Target, a DUF222 domain-containing protein from Mycobacteriaceae (possibly a single domain of it): MRDKVVHHEMETLREREQLCVLSPVALEIHLRSVERSARSQWPAFVPDSTLDALAPGHLTTMAALELSLAGLWHRAKDGYVVSDLVLVEQLAASPLRRAAHRWATRCASMLVRAWRAVNRDNFVPL

Starting design, a 64-residue minibinder: MSRRERRRRALRRFFRAARGFLEARRRFEKVLESGAGDDEEILRLMEETMEFFREFVRALEELA

The predicted pose of the binder on its target:
């Protein structure tokens, strides 16, 4: 019975987690691509050639698919468009904003991974 | 205090700290997206968010 309260809190946290979880590879490709595109001629656009330079082709293909399914990227001719254009424009304007965004996103990813680990360890099917 | 009760308290602290971090991060991201705030405000919000993250890390260590 006492574990019922903990179970409920973990279920609530799991629901939030489903809204914003990326694999570590997809997260890092996203962060690198966003920062590079913010400094480019066309902010928010990630050409296929940029992706080919960032990582092996099968990793970038899998990451781009994951990011597109999450609604973070949209396929366009010869590349991808990052959905949050306003954010990218703010990142283009300031190195501090890029560092802040990078830091906050990595911390959130670490928190989500720890959250999943705690949830898995404390909710064993028996 | 029993081992089971100590663990339950640590779990509550863990999820409270995690919630606090996520809420602080959401506020911070809104400022980033809006273009509101100067560099000093961005730094202050980062420090606030960092404080919650430190609490989260401490709670995680207590569970270990």

The binder's two helices, joined by a short loop, lie along a largely helical stretch of the target. The loop end meets target L96 and R97, the middle covers A100 to L111, and the far end reaches W115, V118 and N122. All structures and binding outcomes here come from a structure prediction model, not from measurement.

## Position 19

Binder R19, in the first helix, grazes target E9. What does R19E do?

Prediction: The mutant is less likely to bind, and the model cannot place it with confidence. Putting a negative charge beside E9 probably turns a weak attraction into repulsion. The starting design stays.

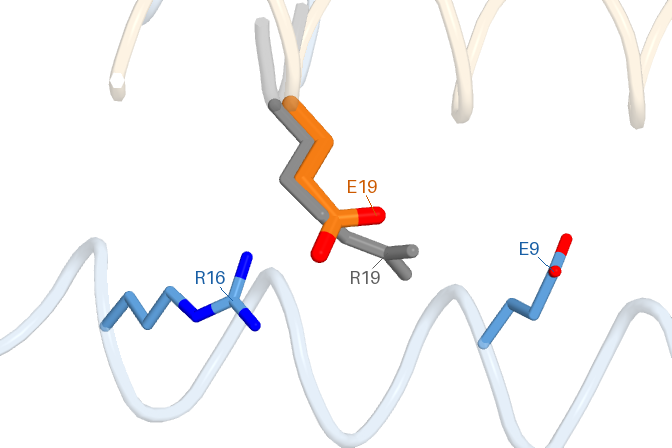
R19E overlaid on the earlier pose near target E9 and R16, with old side chains gray, new ones orange and target residues blue. Throughout, dashed lines are the polar contacts of just the one model drawn; the description keeps to bonds found in a majority of the models.

## Positions 31 and 42

Binder V31 brushes target R97, while I42 rests against L96 and R97. How does V31A/I42V fare?

Prediction: By the model, binding is less likely, with no reliable pose. Both replacements trim hydrophobic side chains and may loosen this end of the interface. Neither is kept.

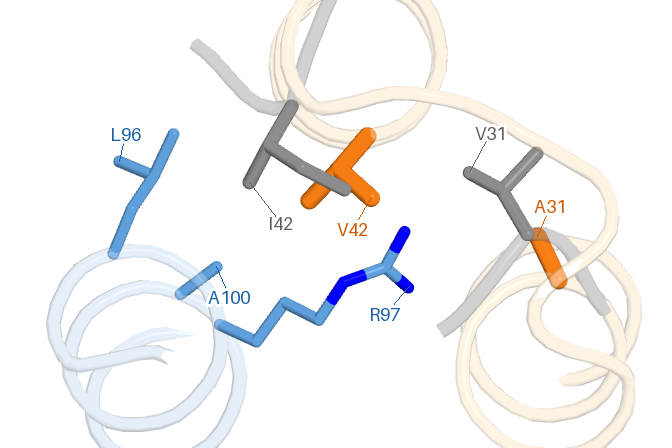
V31A/I42V with target L96, R97 and A100.

## Positions 33 and 63

Binder E33 sits near the like charge of target D84, and L63 contacts target V118. What follows from E33N/L63H?

Prediction: This mutant is less likely to bind than the starting design, and its placement is uncertain. Any relief from removing the charge may be outweighed by setting a polar histidine against V118. It is dropped.

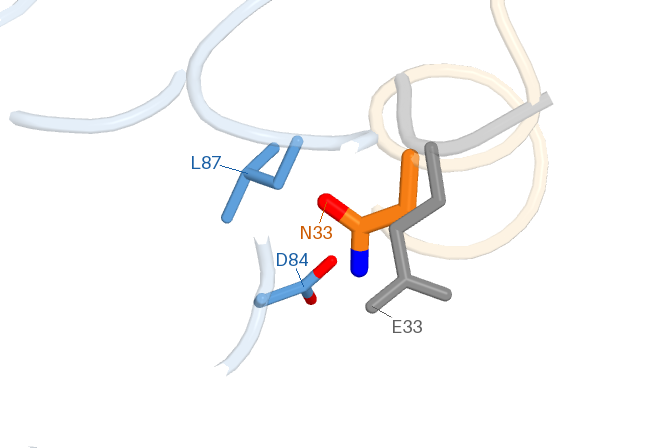
E33N overlaid on the earlier pose, with target D84 and L87.

## Positions 29 and 32

Binder E29 has no lasting target contact, and L32 lies against target R97 and H101. What is the effect of E29M/L32I?

Prediction: The model finds it far more likely to bind, making it the best design so far. M29 takes over the contact with H101, while I32 packs against R97 and A100. Binder V31 and I32 gain backbone hydrogen bonds to R97, and R25 gains one to the backbone of target A104, although F28 loses touch with A104. The added hydrophobic cover and reshaped side chain seem to seat the first helix better, but their shares cannot be separated.

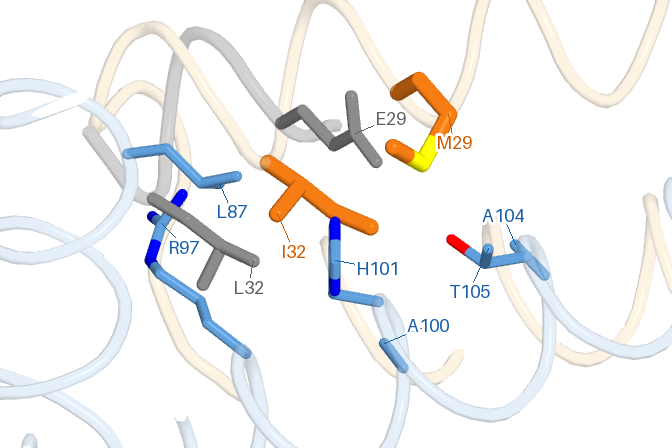
E29M/L32I with target L87, R97, A100, H101, A104 and T105.

## Positions 16 and 56

Binder R16 makes no consistent target contact, whereas F56 presses on target L111. How does R16A/F56M compare with the best design so far?

Prediction: Binding becomes far less likely in the model, and no dependable pose emerges. Flexible methionine may fill the space beside L111 less well than a ring, though R16A could also contribute. E29M/L32I remains the design to build on.

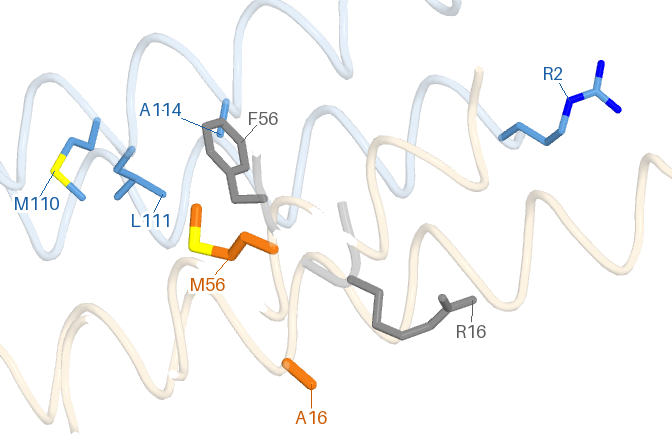
R16A/F56M with target R2, M110, L111 and A114.

## Positions 16 and 39

Binder D39 touches target L96 at the start of the second helix. What happens with R16E/D39F, which also changes the noncontacting R16?

Prediction: The mutant is much less likely to bind, lacks a confident pose and is set aside. Aspartate often stabilizes the start of a helix, a role phenylalanine may fill poorly. Both mutants lacking binder R16 do badly, but contacts do not explain why that residue would matter.

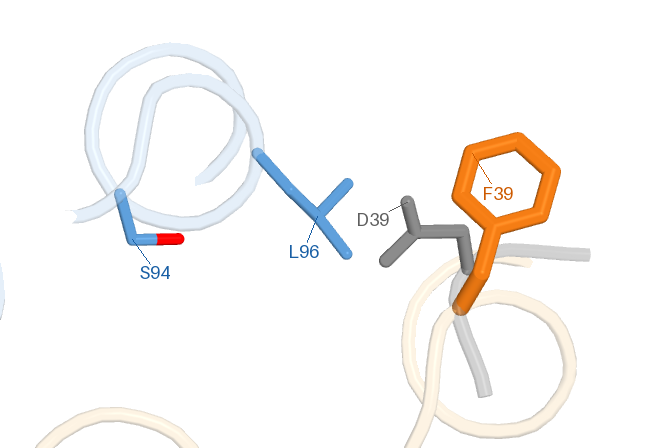
D39F with target S94 and L96.

## Positions 22 and 37

Binder L22 contacts target L13 and L111, and the backbone of loop residue G37 hydrogen-bonds to target R97. Where does L22H/G37Q lead?

Prediction: The model rates binding as far less likely and settles on no trustworthy pose. Histidine is probably too polar between two leucines, and glutamine may disturb the loop. Both are discarded.

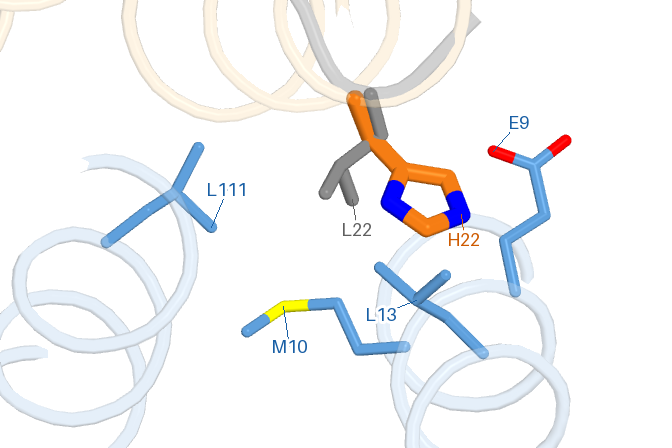
L22H overlaid on the earlier pose, with target E9, M10, L13 and L111.

## Positions 49 and 53

In the second helix, binder T49 meets target W103, and F53 covers C107 and M110. What does T49F/F53I do?

Prediction: It is much less likely to bind, by the model, and is not kept. F49 reaches W103 and A104, but I53 touches W103 instead of C107 and M110. Binder A18 also loses L111, and I32 loses A100. Moving the ring one turn along the helix appears to uncover one patch and unsettle others, despite some new contacts.

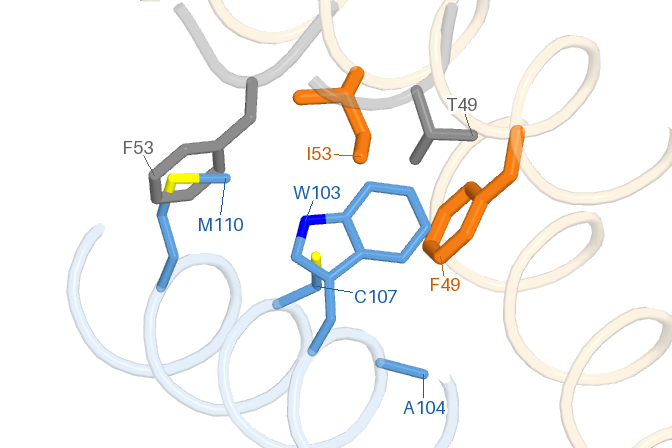
T49F/F53I with target W103, A104, C107 and M110.

## Positions 37 and 42

Binder G37 bonds to target R97 through its backbone, and I42 packs against L96 and R97. What comes of G37A/I42V?

Prediction: The mutant is about as likely to bind, so the best design so far stands. A37 keeps its backbone bond, though binder G35 and A36 lose theirs to R97, and V42 retains only L96. The loop end seems able to absorb these small changes.

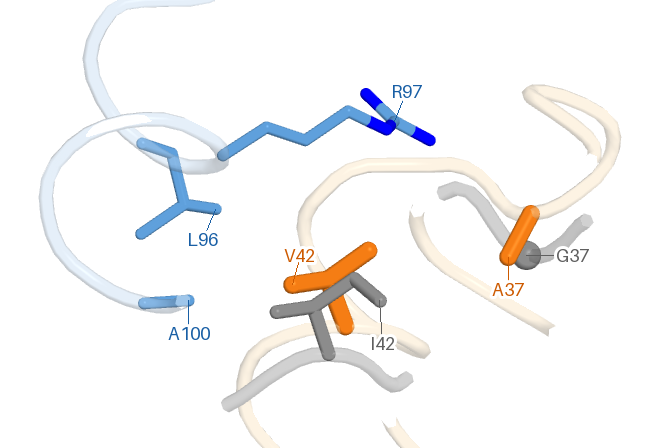
G37A/I42V with target L96, R97 and A100.

## Positions 36 and 53

The backbone of binder A36 hydrogen-bonds to target R97, while F53 lies over C107 and M110. How does A36L/F53Y fare?

Prediction: Modelled binding is far less likely, and the pair is dropped. L36 preserves the backbone bond, but Y53 holds only C107. Its hydroxyl may suit this nonpolar patch poorly. Both replacements of F53 lose M110, which suggests that contact matters, although neither is tested alone.

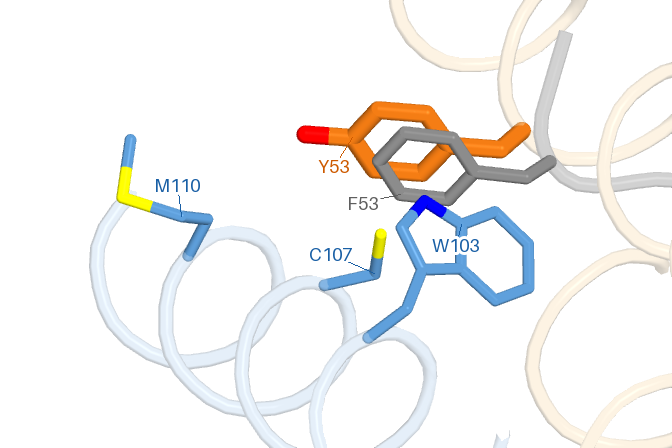
F53Y with target W103, C107 and M110.

## Positions 35 and 37

Binder G35 and G37 each make a backbone hydrogen bond to target R97. What is the result of G35A/G37M?

Prediction: With no confident placement, this mutant is far less likely to bind and is not carried forward. Glycine allows backbone angles that other residues resist. Since alanine is tolerated at 37, the trouble may be the loss of G35, the longer side chain at 37, or both.

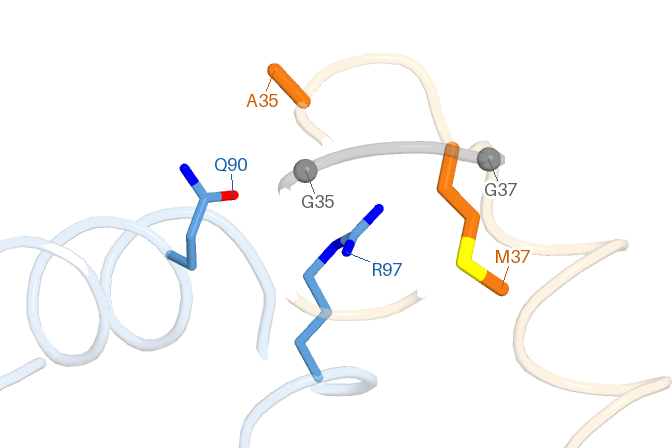
G35A/G37M overlaid on the earlier pose, with target Q90 and R97.

## Position 33

In the best design so far, binder E33 only skims target V86, L87 and Q90. What does E33R do?

Prediction: The mutant is more likely to bind, by the model, and becomes the best design so far. R33 forms a salt bridge with target D84 and packs against V86 and L87. Arginine plausibly suits this spot because its tip complements the acid while its long stem covers hydrophobic neighbors. The gain comes even though binder F14 loses A114 and F15 loses V118.

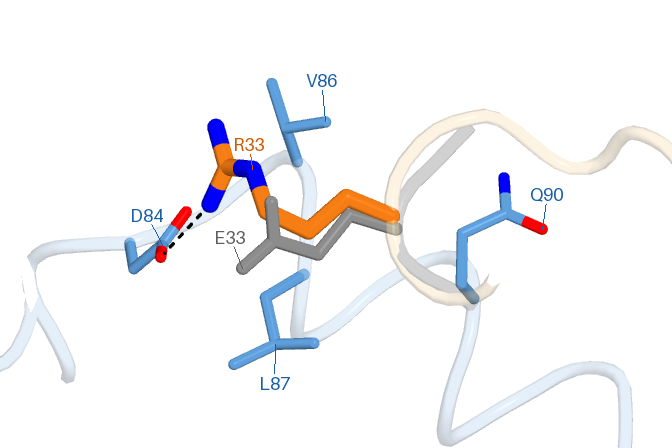
E33R with target D84, V86, L87 and Q90.

## Positions 15 and 64

Binder F15 now rests on target V6, and the terminal A64 has no stable contact. What follows from F15N/A64L?

Prediction: Binding is more likely in the model, so both replacements join the best design so far. N15 hydrogen-bonds to target W115, L64 makes no persistent contact, and binder R7 loses its bond to N122. A small polar partner for the tryptophan ring is the visible explanation, but an indirect effect of L64 remains possible.

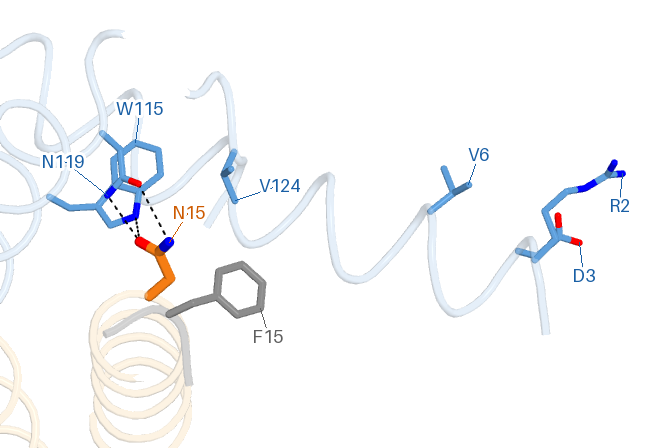
F15N with target R2, D3, V6, W115, N119 and V124.

## Positions 42 and 46

Binder I42 contacts target L96 and R97, and M46 contacts A100 and W103. How does I42V/M46F compare?

Prediction: The modelled likelihood of binding is essentially unchanged, and neither replacement is kept. V42 holds both contacts and F46 adds A104, but binder R25 loses A104 and L22 trades L111 for M10. Gains and losses may cancel. With I42V tolerated twice, V31A becomes the likelier cause of the earlier V31A/I42V result, though that was on a different background.

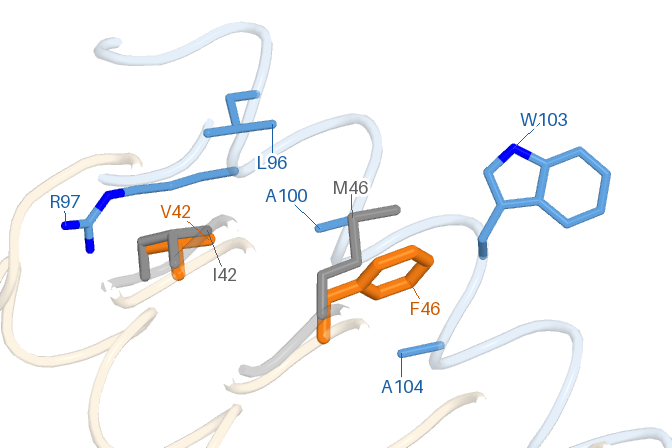
I42V/M46F with target L96, R97, A100, W103 and A104.

## Positions 46 and 50

Binder M46 and M50 both lie against target W103, with M46 also reaching A100. What happens with M46F/M50E?

Prediction: The model finds binding about equally likely, leaving the best design so far in place. F46 loses A100, but both new residues touch W103, and binder F53 joins them. Position 50 may be exposed enough for glutamate to lean on the ring while keeping its charge in water.

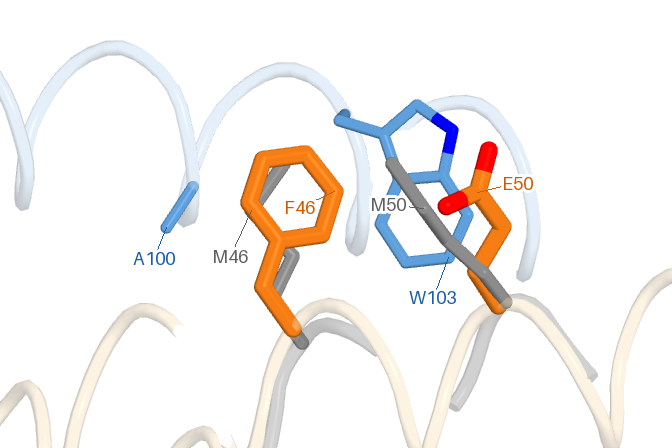
M46F/M50E with target A100 and W103.

## Position 25

Binder R25 packs against target A104 and A108 and hydrogen-bonds to T105 and the backbone of A104. What is the effect of R25H?

Prediction: This mutant is roughly as likely to bind and is not adopted. H25 keeps the packing and the bond to A104 but loses T105, suggesting that the T105 bond and a full positive charge are dispensable here.

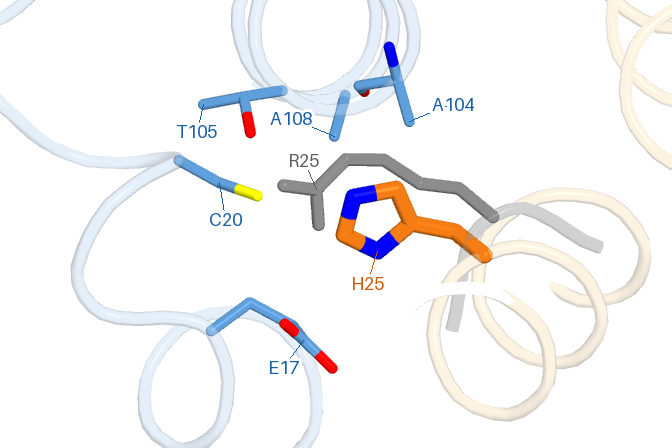
R25H with target E17, C20, A104, T105 and A108.

## What the target asks of a binder

The best design overall carries F15N/E29M/L32I/E33R/A64L. By the model, it is far more likely to bind than the starting design, and its interface is confidently predicted.

Final sequence: MSRRERRRRALRRFNRAARGFLEARRRFMKVIRSGAGDDEEILRLMEETMEFFREFVRALEELL

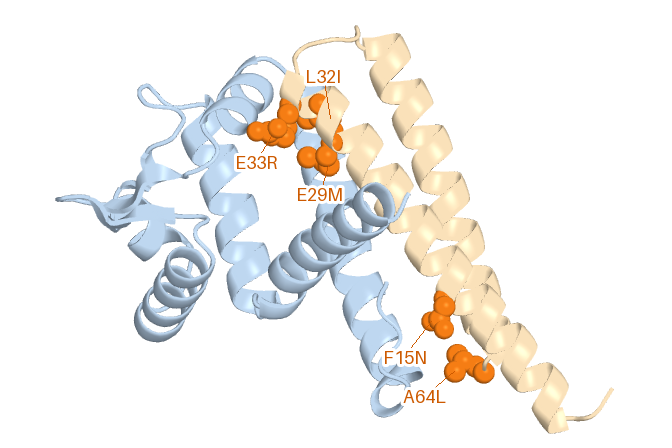
The final complex, with the target pale blue, the binder pale orange and side chains that differ from the start as orange spheres.

The predictions favor hydrophobic cover along the target helix. Binder F21 and F53 lie over target C107, with F53 reaching M110. Binder A18, F21, L22 and F56 surround L111, while F14 and L63 meet V118. Nearer the loop, M29 and I32 cover target R97, A100 and H101, and as a pair give the largest predicted gain.

Polar groups are favored where they have partners: arginine at binder 33 for target D84, probably asparagine at 15 for W115, and a hydrogen-bond donor at 25 for the backbone of A104. The binder backbone in and beside the loop holds target R97, and small loop residues look safest. Positions 42, 46 and 50 tolerate some variation.

The predictions argue against acidic residues facing target E9 or D84. More tentatively, since these replacements come in pairs, they also discourage histidine at binder 22 or 63, bulky loop residues, and giving up binder R16, V31, D39, F53 or F56.